Q: The target is a 4Fe-4S ferredoxin-type domain-containing protein from Methylothermaceae.

Target sequence: MTATGGKFARVAKIDEARCIGCARCLEACPVDAIVGAPNWMHTVIAAECIGCGLCLPPCPVACIEMLPAPESLRPQTAEERRARSEQAKARYRARRRRLEEEAARHRARLEAKKAALKRRRAV

Starting minibinder: SEKYRKILKEYIREFMEILNLGDKKKRKREMKKLLKKYAKKFAENAEMLRIMFAQHRRNEDKILN

The two are predicted to dock like this:
């Protein structure tokens, strides 16, 4: 993001009626500001959006647009801006941990499957 | 945040289960119960309440028919 309005000047908005539920926008959001599930209507949580626009290209029906952020969601002081930025960083870190945990569980399941197969062959 | 993500996942699962009910009367009754239950759980988060009601409105035909 290089705009002079900077972070928090814009928010993504999904046209919920046109959303087909593919979840590509959910996966693309680096700060976990989008909620939904496969085959479900997806929605941007405006207060959590950082205005990066990364959710737009993946949408197959182009139902996401960037709008000016409402005044109530714009930080009014440098301190508020910093707090919003730290909250977004926390969500980024939590997302990364979640993805790492999901990958670890998947690997553990595969290892347990391999171990069970090995025991069957030994009998 | 993370609290509401967990609650939202439960809501979505229950919503989908209700939509799969074959009995129209039961779907309507269970959807009203679902709304009441999760309106309480989302009471302090206006955005989550808006999302919940928007989801019901989007699926109104599936609930009623």
């Amino acid at each position: 993001m290089t705009a002079t309005g900077g972070k928090f000047a814009r928010v993504a908005k999904i046209d919920e009626a046109r959303c087909i539920g593919c979840a590509r926008c959910l996966e693309a959001c680096p700060v976990d500001a989008i909620v939904g599930a496969p085959n479900w209507m997806h929605t941007v949580i405006a207060a959590e959006c950082i205005g990066c626009g990364l959710c737009l290209p993946p949408c197959p029906v182009a139902c996401i647009e960037m709008l000016p952020a409402p005044e109530s969601l714009r930080p009014q002081t440098a301190e508020e801006r910093r707090a919003r930025s730290e909250q977004a960083k926390a969500r980024y870190r939590a997302r990364r941990r979640r993805l790492e945990e999901e990958a670890a569980r998947h690997r553990a399941r595969l290892e347990a499957k391999k171990a069970a197969l090995k025991r069957r062959r030994a009998v | 945040s993370e609290k509401y993500r967990k609650i939202l996942k439960e809501y979505i699962r229950e919503f989908m289960e209700i939509l799969n009910l074959g009995d129209k009367k039961k779907r309507k009754r269970e959807m009203k119960k679902l709304l009441k239950k999760y309106a309480k759980k989302f009471a302090e988060n206006a955005e989550m309440l808006r999302i919940m009601f928007a989801q019901h409105r989007r699926n109104e035909d599936k609930i009623l028919n």

A: All structures and binding effects discussed here are computed, not measured.

Q: Binder R5, in helix 1, packs against target D32 and hydrogen-bonds to its backbone. With R to H at position 5, would you predict a stronger or weaker binder?

A: Weaker. The variant has no reliable pose, and the starting design remains the template. Histidine is shorter and mostly uncharged, so it probably cannot replace arginine beside this acidic loop residue.

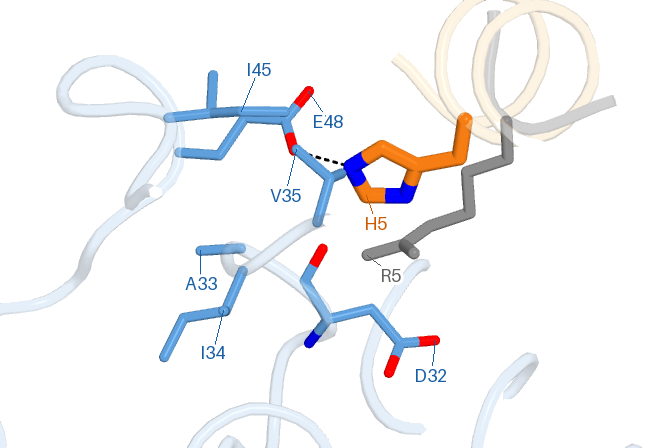
R to H at position 5 near target D32, I34 and V35, with the old side chain gray, the new one orange and target residues blue. Only one of the repeated predictions is pictured each time, with dashes for its possible hydrogen bonds; the text counts only contacts that most of the models share.

Q: I12, in helix 1, rests on target G36 and W40. Is I to V at position 12 predicted to be beneficial, detrimental or neutral?

A: Neutral, so the template stays. Valine loses G36 but keeps W40, which may be the more important contact.

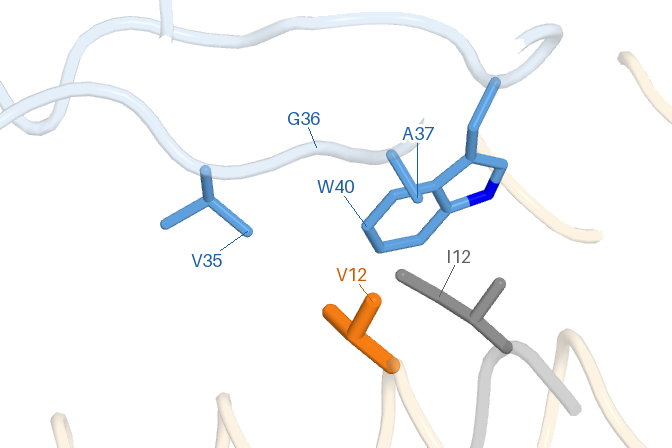
I to V at position 12, near target G36 and W40.

Q: N20, in helix 1, makes no lasting target contact. Does N to K at position 20 give tighter predicted binding than the template?

A: Yes, tighter, and this becomes the template. Lysine makes no lasting contact either, so contacts do not explain the gain.

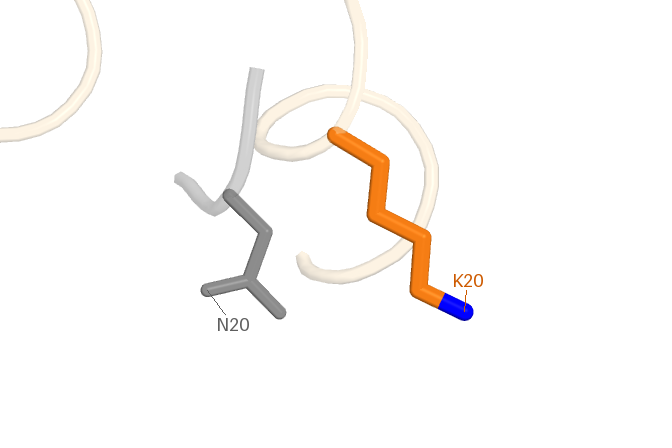
N to K at position 20, with no target residue close enough to draw.

Q: Q55, in helix 3, lies against target W40 and M41 and hydrogen-bonds to the M41 backbone. Is Q to H at position 55 a good or bad idea?

A: Bad; predicted binding drops, and the template keeps glutamine. No dependable pose emerges. In this template, the stiffer ring may struggle to reproduce glutamine's hydrogen bond.

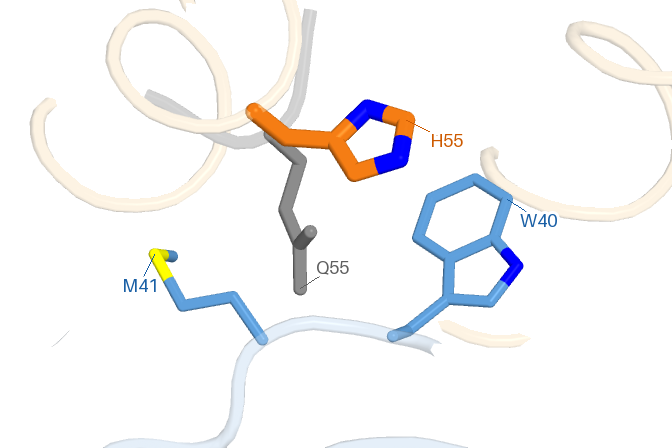
Q to H at position 55, near target W40 and M41.

Q: L8, in helix 1, contacts target V35, while N59, in helix 3, grazes target W40. Do L to F at position 8 and N to Q at position 59 together make a stronger predicted binder?

A: Yes, stronger, and both are carried forward. F8 lies on target G36 and W40, and Q59 packs against W40. Binder S1 also gains contacts with target D32 and R91, and binder Y4 with target I45. The larger side chains may cover the tryptophan better, but neither can be credited alone.

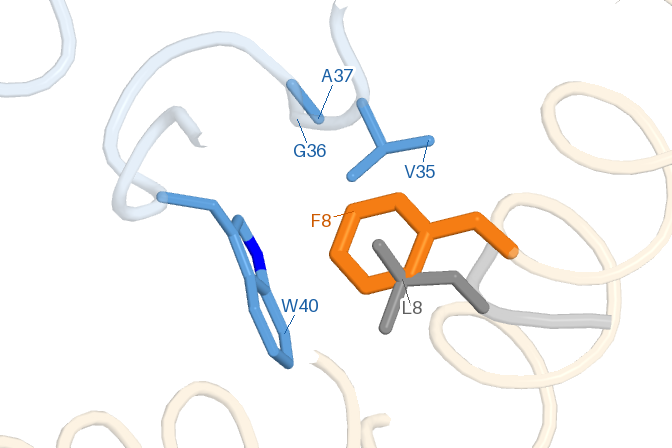
L to F at position 8, near target V35, G36 and W40.

Q: Binder Q59 now rests against target W40. Is Q to L at position 59 predicted to bind more strongly?

A: No, it appears to bind far more weakly, without a reliable pose, so glutamine stays. Leucine is similar in size, which suggests that the polar amide or the unbranched shape matters.

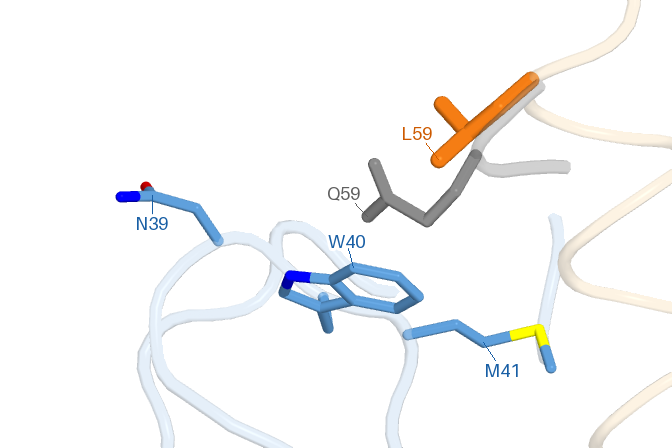
Q to L at position 59, laid onto the earlier pose, near target N39, W40 and M41.

Q: A54, in helix 3, only brushes target E16 and M41. Would A to R at position 54 give a stronger or weaker predicted binder?

A: Much stronger, and it becomes the template. R54 forms a salt bridge with target E16, which binder R50 gives up, and hydrogen-bonds to target T43. In helix 1, I12 and M16 gain packing while Y4 and F8 lose some. Arginine's length and charge probably let it engage polar partners beyond alanine's reach.

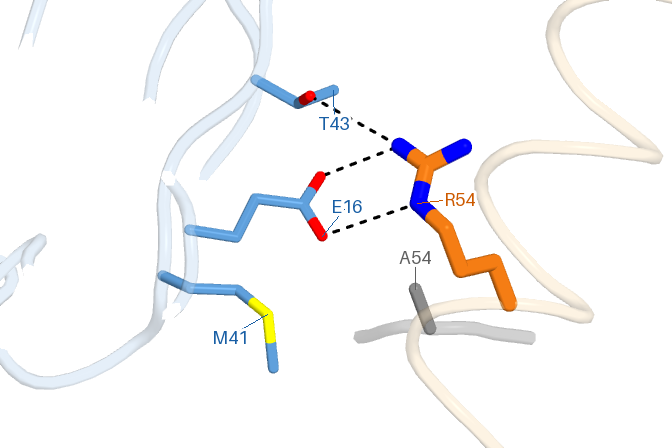
A to R at position 54, near target E16, M41 and T43.

Q: S1, at the binder's N-terminus, hydrogen-bonds to target E48 and the D32 backbone, and touches target R91. Which predicted label fits S to Y at position 1: beneficial, detrimental or neutral?

A: Strongly detrimental, so serine stays. Tyrosine holds no lasting contact, and binder Q55 trades its hydrogen bonds with target E16 and W40 for one to the M41 backbone. The ring is probably too bulky for serine's niche.

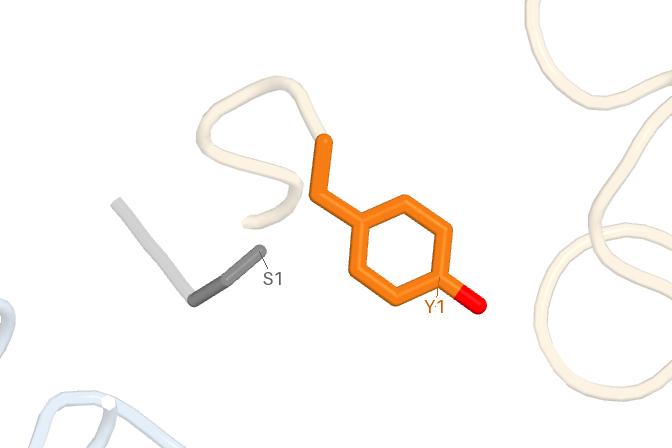
S to Y at position 1, with the old binder laid onto the new pose and no target residue close enough to draw.

Q: Binder Q55 now hydrogen-bonds to target E16 and W40 and packs against E16 and M41. On this template, does Q to H at position 55 tighten predicted binding?

A: No, it is essentially unchanged, and the template stays. Histidine hydrogen-bonds to target W40 and T43 and lies against W40 and M41, while binder R5 loses its salt bridge to target D32. The same substitution hurt earlier, so the intervening changes apparently make it tolerable.

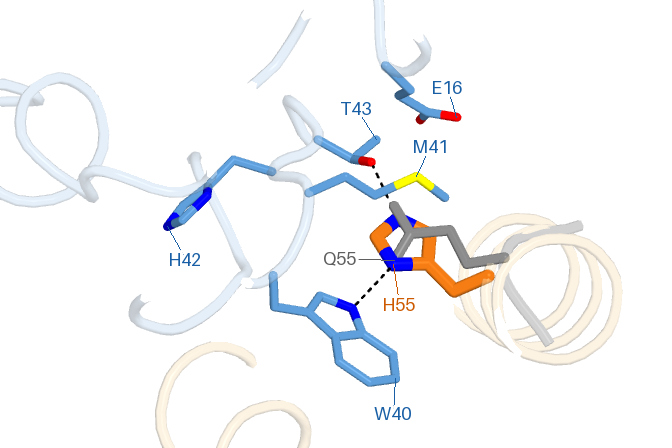
Q to H at position 55, near target E16, W40, M41 and T43.

Q: Back to binder S1, which contacts target D32, E48 and R91. Is S to Q at position 1 a good or bad idea?

A: Bad; modelled binding drops, and serine is kept. Glutamine finds no stable contact, and binder Q55 rearranges as it did with tyrosine. Polarity alone seems insufficient; small size probably matters too.

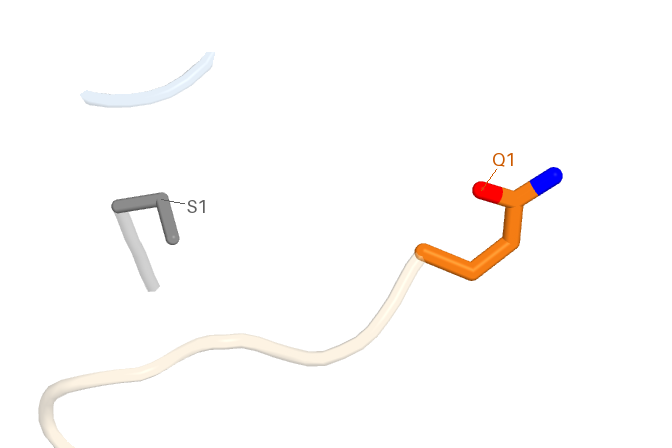
S to Q at position 1, with the old binder laid onto the new pose and no target residue near enough to show.

Q: I51, in helix 3, sits on target T43 and I45. Is the variant with I to E at position 51 a stronger predicted binder?

A: No, far weaker, so isoleucine stays. The binder adopts a different pose, in which glutamate has no lasting contact. Burying a charge against this largely nonpolar patch is probably too costly.

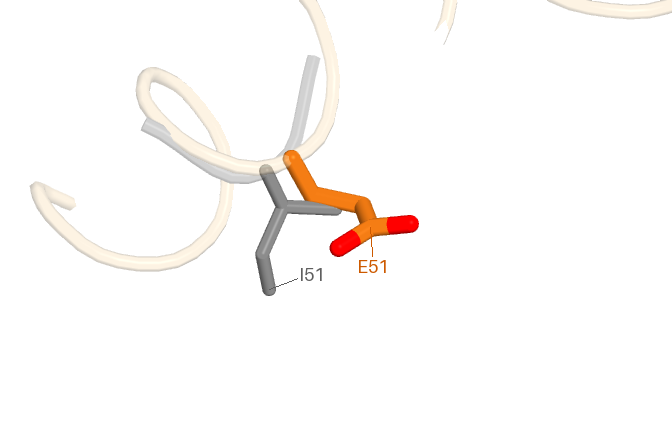
I to E at position 51, with the old binder laid onto the new pose and no target residue close enough to draw.

Q: F15, in helix 1, packs against target W40, and binder R54 bonds with target E16 and T43. Are F to Y at position 15 and R to Q at position 54 together predicted to strengthen binding?

A: No, they appear to weaken it, and neither is kept. Y15 still meets W40, but Q54 only rests on target M41. The pose shifts, binder R50 regains E16, and binder S1 loses contacts. Losing arginine's bonds is a plausible cause, though tyrosine may contribute.

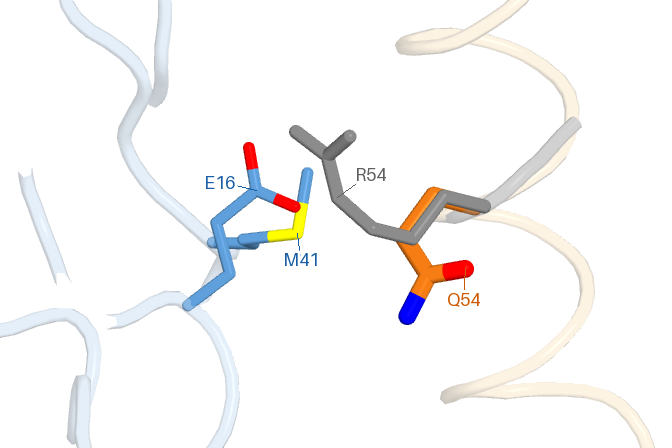
R to Q at position 54, with the old binder laid onto the new pose, near target E16 and M41.

Q: Binder I12 now touches target G36, A37 and W40. With I to L at position 12, would you predict a stronger or weaker binder?

A: Weaker, so the template stands. Leucine touches the same residues, but binder Q55 loses target E16. Since valine was tolerated earlier, a beta-branched shape may seat the helix better.

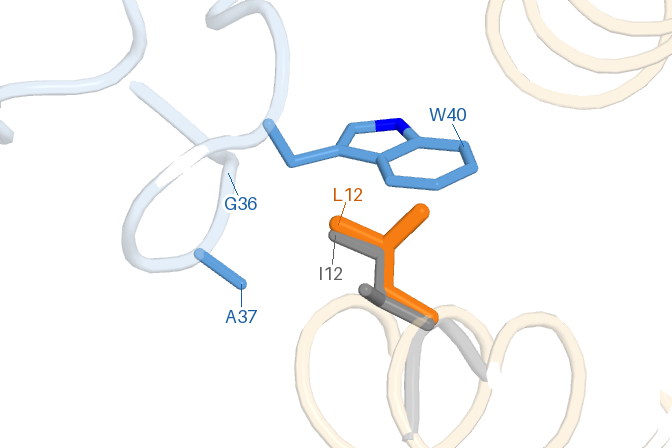
I to L at position 12, near target G36, A37 and W40.

Q: Binder Q59 packs against target W40 and M41. Is Q to F at position 59 predicted to be beneficial, detrimental or neutral?

A: Detrimental, and it is not kept. Phenylalanine retains both partners, and binder F8 gains target G36, so the contacts do not explain the drop. As with leucine, losing polarity may matter.

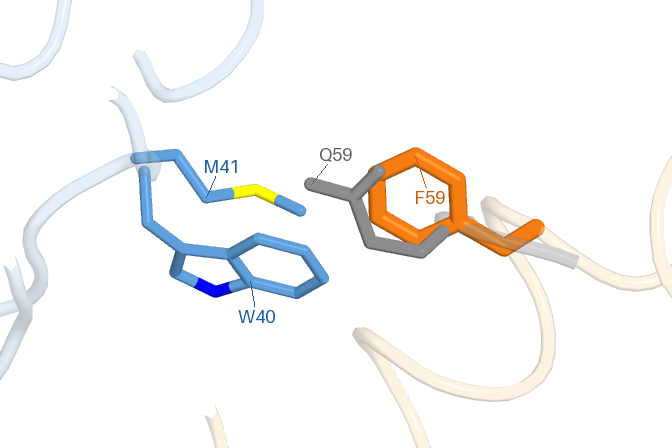
Q to F at position 59, near target W40 and M41.

Q: K6, in helix 1, has no lasting contact; R58, in helix 3, forms a salt bridge with target E16 and touches M41. Do K to R at position 6 and R to H at position 58 tighten predicted binding?

A: No, it is essentially unchanged, so the template stays. R6 also lacks lasting contact, while H58 keeps M41 without the salt bridge. That bridge may be dispensable with binder R54 present, although the paired substitutions could mask each other.

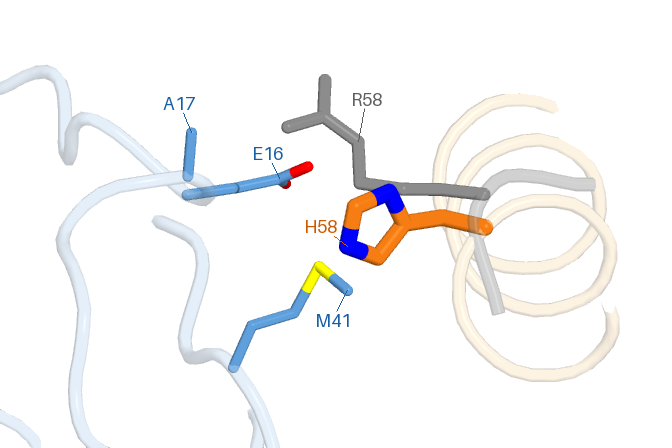
R to H at position 58, near target E16, A17 and M41.

Q: Again binder Q59, against target W40 and M41: is Q to I at position 59 a good or bad idea?

A: Bad; predicted binding falls sharply, no trustworthy pose emerges, and glutamine stays. Like leucine and phenylalanine, isoleucine suggests that a hydrophobic side chain suits this spot poorly, despite its nonpolar neighbors.

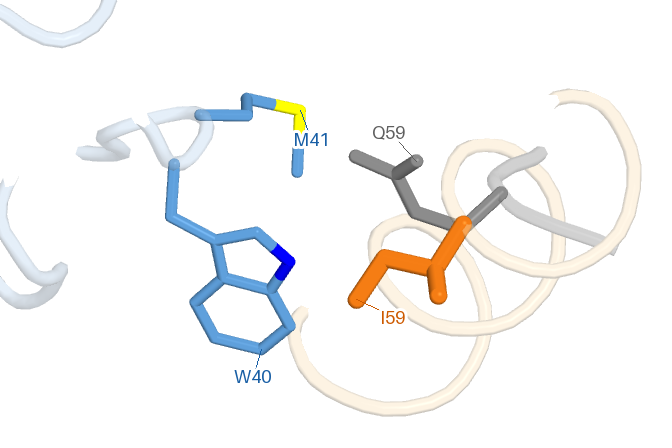
Q to I at position 59, near target W40 and M41.

Q: Binder F8 now packs against target V35, and binder Q59 against target W40 and M41. Do F to G at position 8 and Q to N at position 59 make a stronger predicted binder?

A: No, far weaker, with no reliable pose, and neither is kept. Glycine removes packing and may loosen the helix, while asparagine shortens the reach toward W40. Their effects cannot be separated.

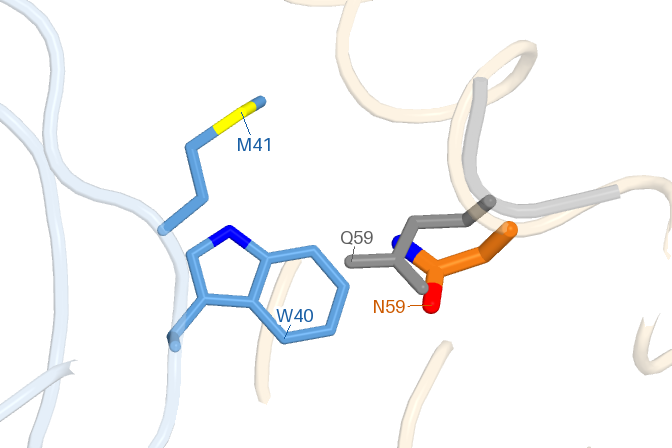
Q to N at position 59, near target W40 and M41.

Q: Which design is best overall?

A: The template carrying L to F at position 8, N to K at position 20, A to R at position 54 and N to Q at position 59. It is predicted to bind far better than the start, with a confidently modelled interface.

Final sequence: SEKYRKIFKEYIREFMEILKLGDKKKRKREMKKLLKKYAKKFAENAEMLRIMFRQHRRQEDKILN

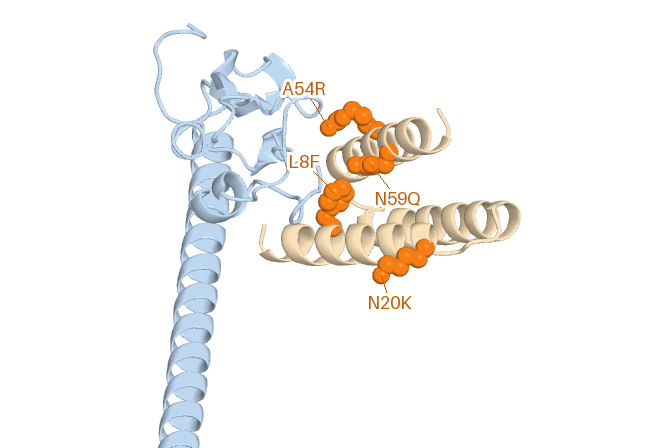
The final complex, with the target pale blue, the binder pale orange and side chains that differ from the start as orange spheres.

Q: What does this target want from a binder?

A: The predictions favor nonpolar cover for the target loop from V35 to W40, supplied by binder F8, Y11, I12, F15 and M16, preferably with beta-branching at position 12. Binder M48 and I51 similarly cover target I45, with I51 also reaching T43.

Around this core, they favor arginine at binder position 54 for target E16 and T43, arginine at 5 near target E27 and D32, and a small serine at 1 for target D32 and E48. Glutamine suits positions 55 and 59 beside target W40 and M41, and lysine at 20 helps for unclear reasons.

They argue against bulk at binder position 1, histidine at 5, leucine at 12, negative charge at 51 and hydrophobic replacements at 59. Histidine at 55 is tolerated only in some backgrounds.